# A minibinder against a bacterial Post-SET domain-containing protein

The target was a bacterial Post-SET domain-containing protein, or possibly one domain of it. The site consisted mostly of loops, with a few helical and strand residues, and mixed charged side chains with nonpolar ones.

Target sequence: MQLASYRSPKTVVRQSRIVGRGLFATEPIVRDEIVCVKGGHLLDKTSLERLKAVVNDADMQIADDLFLAPTTAEEFESVMMFLNHSCEPNVGVQGQIAFVAMRDVAAGEELTLDYATIDHDAEPMPCRCGASTCRRLVTGRDWQLPALQRKYEGYFAWHLQRRMRIGQ

Starting minibinder, 82 residues: QSELDELENDPKFQKKLIKIIEAFEKTKDEEKARKLYKEAIKEYYKAMGLEGEESEEDIEKSFEKLIRYFVKLEKGEKPKQI

All structures and changes in binding described here came from computation, and none was measured. Each step was compared with the parent sequence, meaning the best design up to that point.

## Helix 2

Step 1 introduced E22Y in the binder's second helix. The starting design could not be placed reliably on the target, so E22 had no assignable partners. Predicted affinity was lower with tyrosine. The variant's placement was also uncertain, leaving no contacts to explain the result, and E22 stayed.

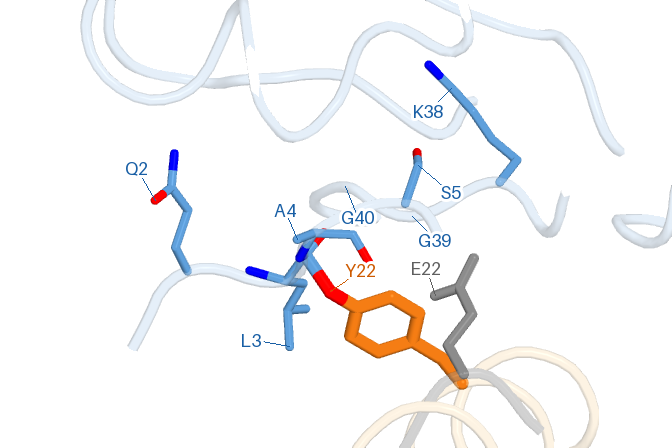
E22Y, with the old binder laid onto the new pose, shows the old side chain in gray, the new one in orange and target residues including L3, S5 and K38 in blue. These views use one predicted model apiece and draw its polar contacts as dashes; the text goes by what most predictions agree on, which may be fewer bonds.

## The C-terminal loop and helix 4

Step 2 made Q81N in the binder's C-terminal loop, where the glutamine likewise had no dependable contacts. The modelled interaction got stronger. The binder now took a defined position, with N81 forming a backbone-to-backbone hydrogen bond to target D57 and resting against target A58 and F76. An amide shorter by one methylene may have let the loop sit more comfortably on this surface. Q81N entered the parent sequence.

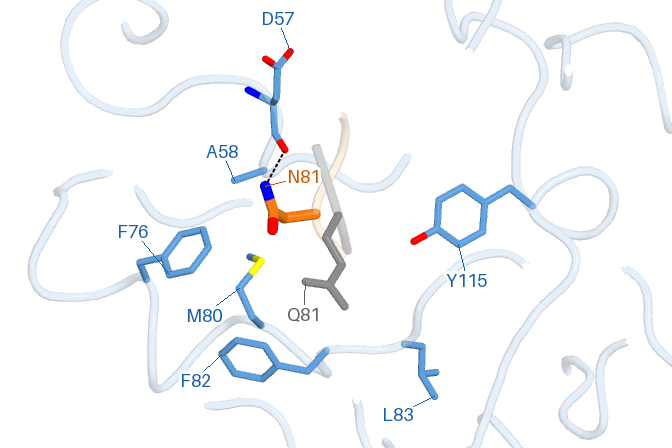
Q81N is shown with target D57, A58, F76 and M80.

Step 3 tested K78Q. The lysine lay against target V19 and G20 and made hydrogen bonds to target N84 and the backbone of R21. Predicted affinity was essentially unchanged. Glutamine preserved both bonds and the V19 contact, suggesting that polar groups mattered more here than positive charge. Nearby, binder N81 gained contacts with target N56 and M80, while binder I82 lost target L83. The parent sequence kept K78.

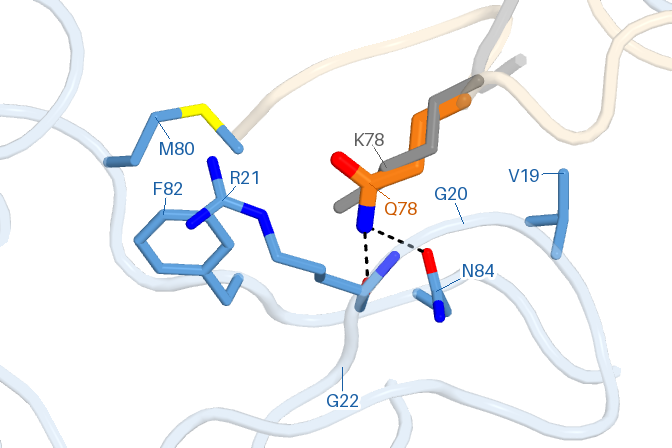
K78Q is shown with target V19, G20, R21 and N84.

In step 4, K80L replaced a lysine that touched target Y115 and M125 and formed a salt bridge with target D119. The variant was expected to be a weaker binder. It no longer had a well-defined position on the target. Leucine could supply nonpolar surface but could not pair with aspartate, so the missing charge was a likely cause. The mutation was dropped.

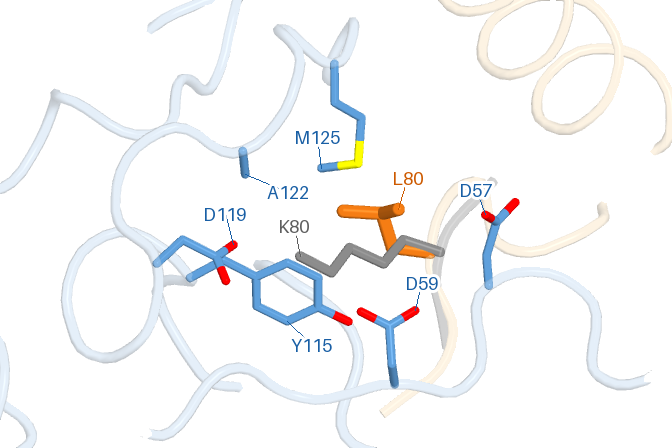
K80L is shown with target Y115, D119 and M125.

Step 5 combined Y69D in helix 4 with K80R. Binder Y69 had covered target E123 through P126, while K80 contacted target Y115, D119 and M125. Together the mutations gave higher predicted affinity. R80 retained the lysine's partners, D69 touched only target P126, and binder N81 added contacts with target N56 and M80, although binder I82 lost some packing. Arginine's broad charged group may have suited target D119, but neither mutation was tested alone. Both were carried forward.

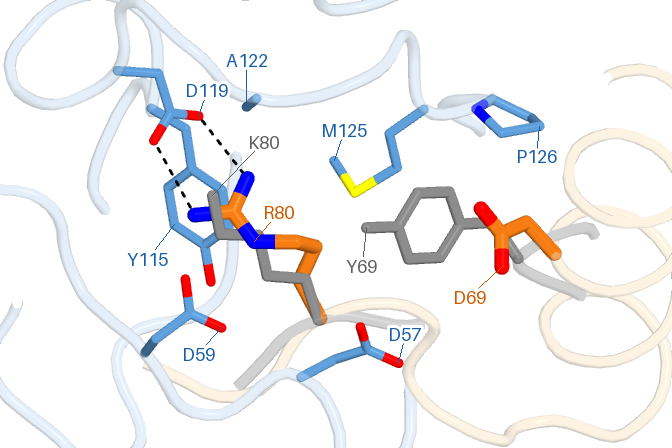
K80R and Y69D are shown with target Y115, D119, M125 and P126.

Step 6 examined N81R. The asparagine made hydrogen bonds to the backbones of target N56 and D57 and nestled against target A58, F76 and M80. The modelled interaction became weaker. Arginine kept only the F76 and M80 contacts, perhaps because its length kept the loop from approaching the target backbone. N81 was retained.

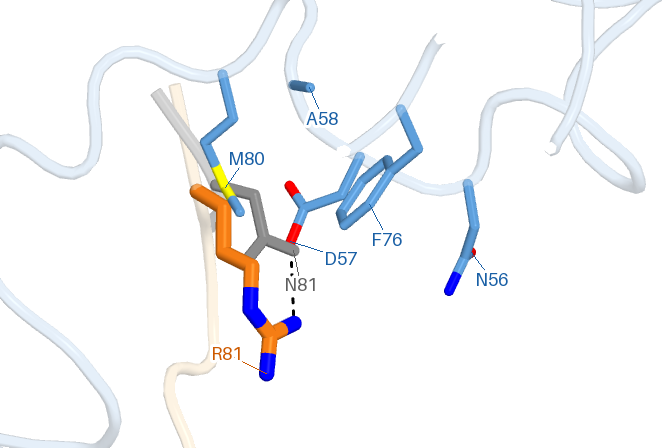
N81R is shown with target N56, D57, A58, F76 and M80.

The mutation in step 7 was R80S, at the arginine that paired with target D119 and lay along target Y115 and M125. Predicted affinity was much lower, and the binder could no longer be placed with confidence. Serine has neither the reach nor the charge of arginine. Taken with the leucine result, this suggested that the position needed a long, positive side chain. R80 stayed.

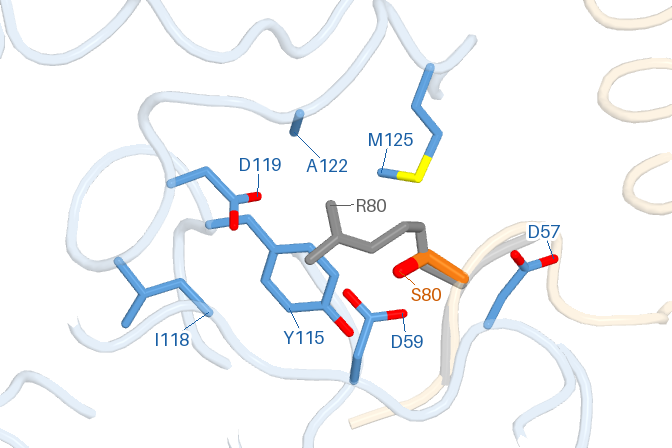
R80S is shown with target Y115, I118, D119 and M125.

Step 8 paired E56D in helix 4 with N81Q. Binder E56 had no persistent target contact, whereas N81 held the backbone of target N56 and D57. This pair was expected to make a weaker binder. D56 also made no lasting contact. Q81 formed hydrogen bonds with target D57 and A58 but lost N56 and F76, and binder R80 lost target M125. A poorer fit for the longer amide would agree with step 2, though E56D may have contributed. Neither was kept.

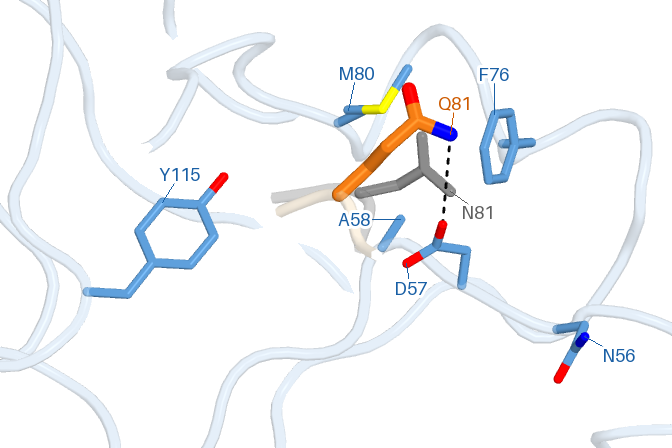
N81Q is shown with target N56, D57, A58 and F76.

## The helices facing the target's C-terminal loops

Step 9 made I18V and E25R in helix 2. Binder I18 leaned on target R136 and L137, and E25 formed salt bridges with target R128 and R136. The modelled interaction weakened. V18 kept the same partners, but R25 had no stable contact, and new contacts from binder Q14 to target T139 did not make up the difference. Placing a positive charge beside the target's arginines was the likelier problem, although it was not isolated. Both mutations were discarded.

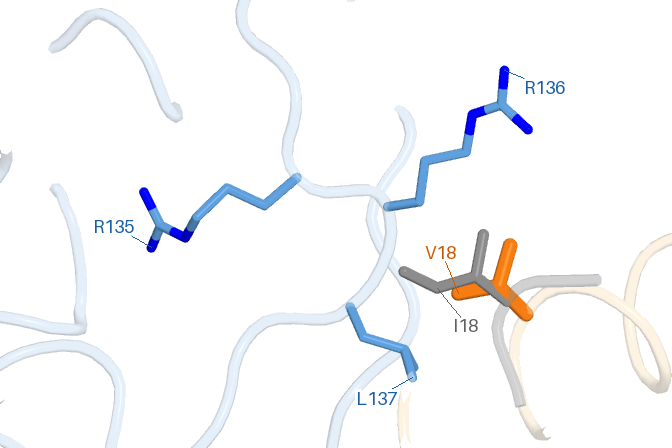
I18V is shown with target R135, R136 and L137.

Step 10 changed the same residues, with their packing and salt bridges around target R136, through I18M and E25F. The result was expected to be a much weaker binder. M18 touched target R136 but not L137, F25 found no regular partner, and binder Q14 also lost target L137. Giving up both charge pairing and nonpolar packing could explain the size of the drop. The parent sequence was unchanged.

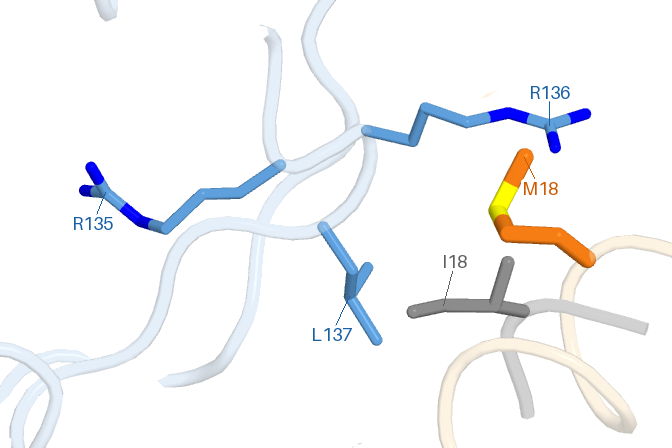
I18M is shown with target R135, R136 and L137.

Step 11 combined I18R with L66Y in helix 4. Binder I18 contacted target R136 and L137, and L66 rested on target P126. Predicted affinity fell sharply. R18 still touched target L137 and made a hydrogen bond to the backbone of target R135, while Y66 lost the proline contact. Arginine may have been unwelcome in this basic patch, or tyrosine too bulky for its position. Their effects could not be separated, and neither was carried forward.

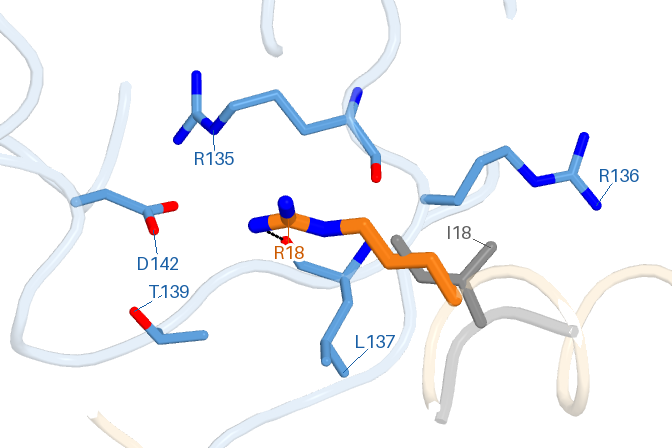
I18R is shown with target R135, R136, L137 and T139.

In step 12, I21H replaced a helix 2 residue that only grazed target R136 and L137. The modelled interaction grew stronger. H21 lay against target P126 and R128 and made a hydrogen bond to target R136. Binder L73 also engaged target R128, although binder N81 lost its bond to target N56. Histidine probably suited this spot by offering a flat packing surface together with polar ring atoms. I21H joined the parent sequence.

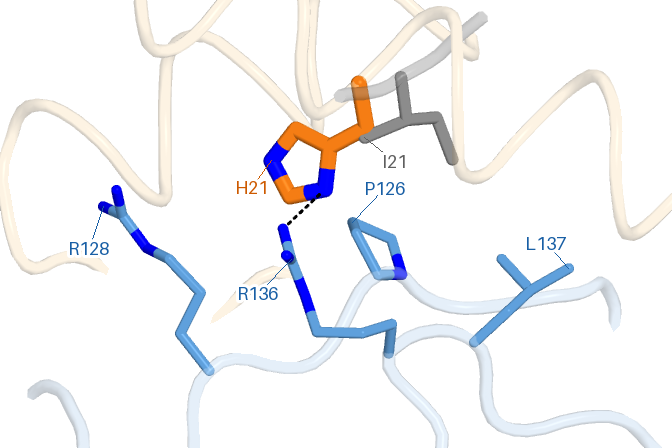
I21H is shown with target P126, R128, R136 and L137.

Step 13 tested E74D in helix 4, where the glutamate formed a salt bridge with target R128. Predicted affinity was higher. Aspartate preserved the bridge, and binder H21 now made hydrogen bonds to target R128 and the backbone of R136, replacing its earlier R136 bond. Binder Q14 reached target T139, while binder L73 lost its backbone bond to R128. The shorter acid may have held that arginine in a better position for the histidine. E74D was kept.

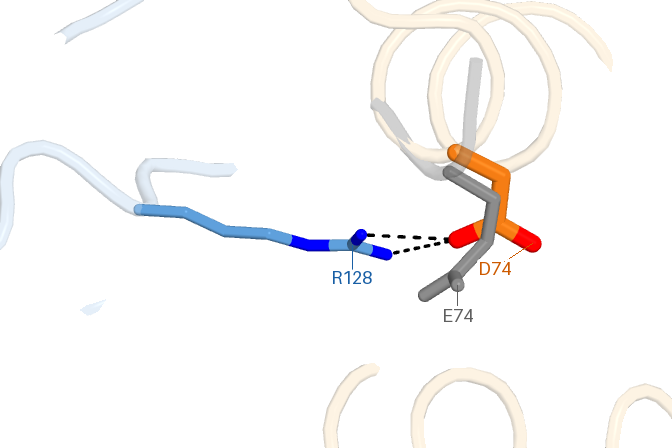
E74D is shown with target R128.

Step 14 introduced E8M in helix 1, at a glutamate that touched target P124. The modelled interaction got much weaker, and no reliable arrangement of the complex emerged. The proline contact alone did not explain so large an effect. E8 remained.

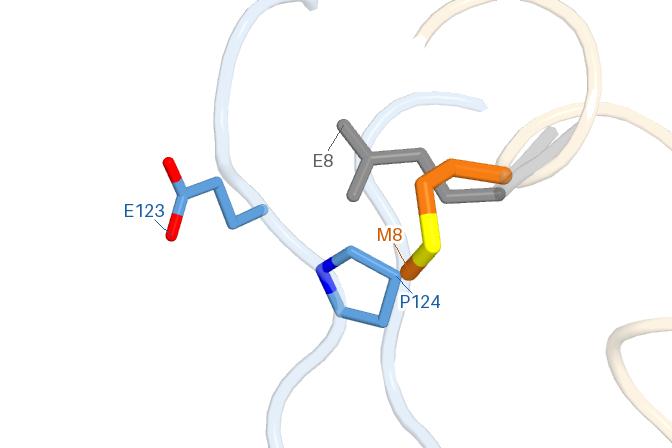
E8M is shown with target E123 and P124, with the variant laid onto the earlier design's pose.

Step 15 made L73Y in helix 4, where leucine sat against target P126 and R128. This variant was expected to be a far weaker binder. Tyrosine kept those contacts and added target C127, but binder H21 lost its hydrogen bond to the backbone of target R136. The larger ring may have disturbed the neighbouring polar network despite touching more of the target. L73 was retained.

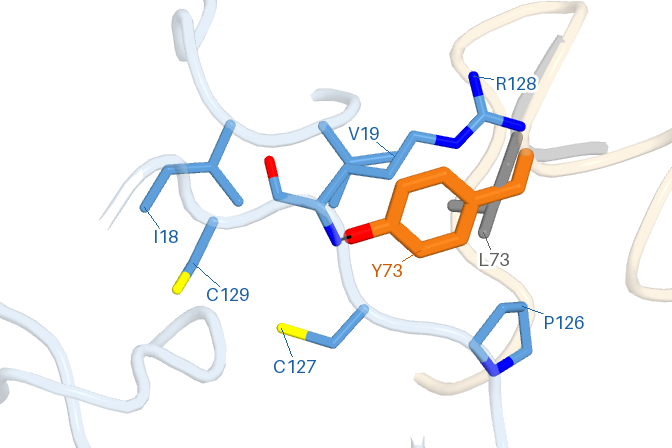
L73Y is shown with target P126, C127, R128 and C129.

## The whole interface

The best design came from step 13 and carried I21H, Y69D, E74D, K80R and Q81N. Its predicted affinity was much higher than that of the start, and its interface was modelled with confidence.

Final sequence: QSELDELENDPKFQKKLIKIHEAFEKTKDEEKARKLYKEAIKEYYKAMGLEGEESEEDIEKSFEKLIRDFVKLDKGEKPRNI

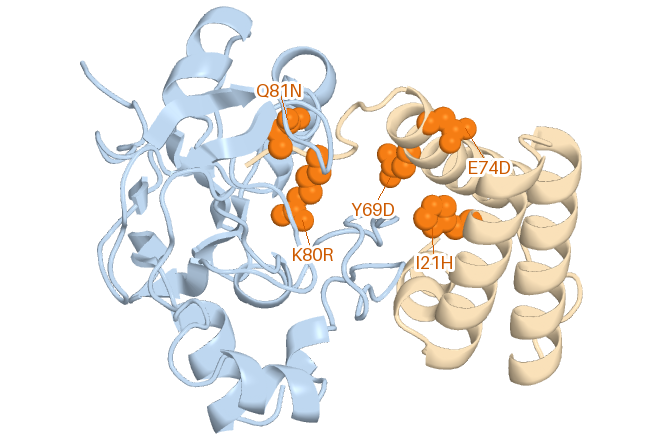
The final complex is shown with the target in pale blue, the binder in pale orange and the side chains that differ from the start as orange spheres.

In the binder's C-terminal loop, the predictions favored a long, positive side chain at position 80 to pair with target D119, and a compact asparagine at 81 beside target D57, A58 and F76. Position 78 accepted lysine or glutamine for hydrogen bonding to target R21 and N84. Binder I82 added a backbone bond to target M81 and nonpolar contact with target Y115 and I118.

Along the helices, the predictions favored surrounding target R128 and R136 with acids and a polar ring: glutamates at binder positions 22 and 25, aspartate at 74 and histidine at 21. The preferred design also kept aliphatic side chains at 18, 66 and 73, and glutamate at 8. The predictions argued against a neutral residue at binder position 80, longer side chains at 81, tyrosine at 22 or 73 and methionine at 8. Losing the acid at 25 also appeared unfavorable, though that evidence came only from paired mutations.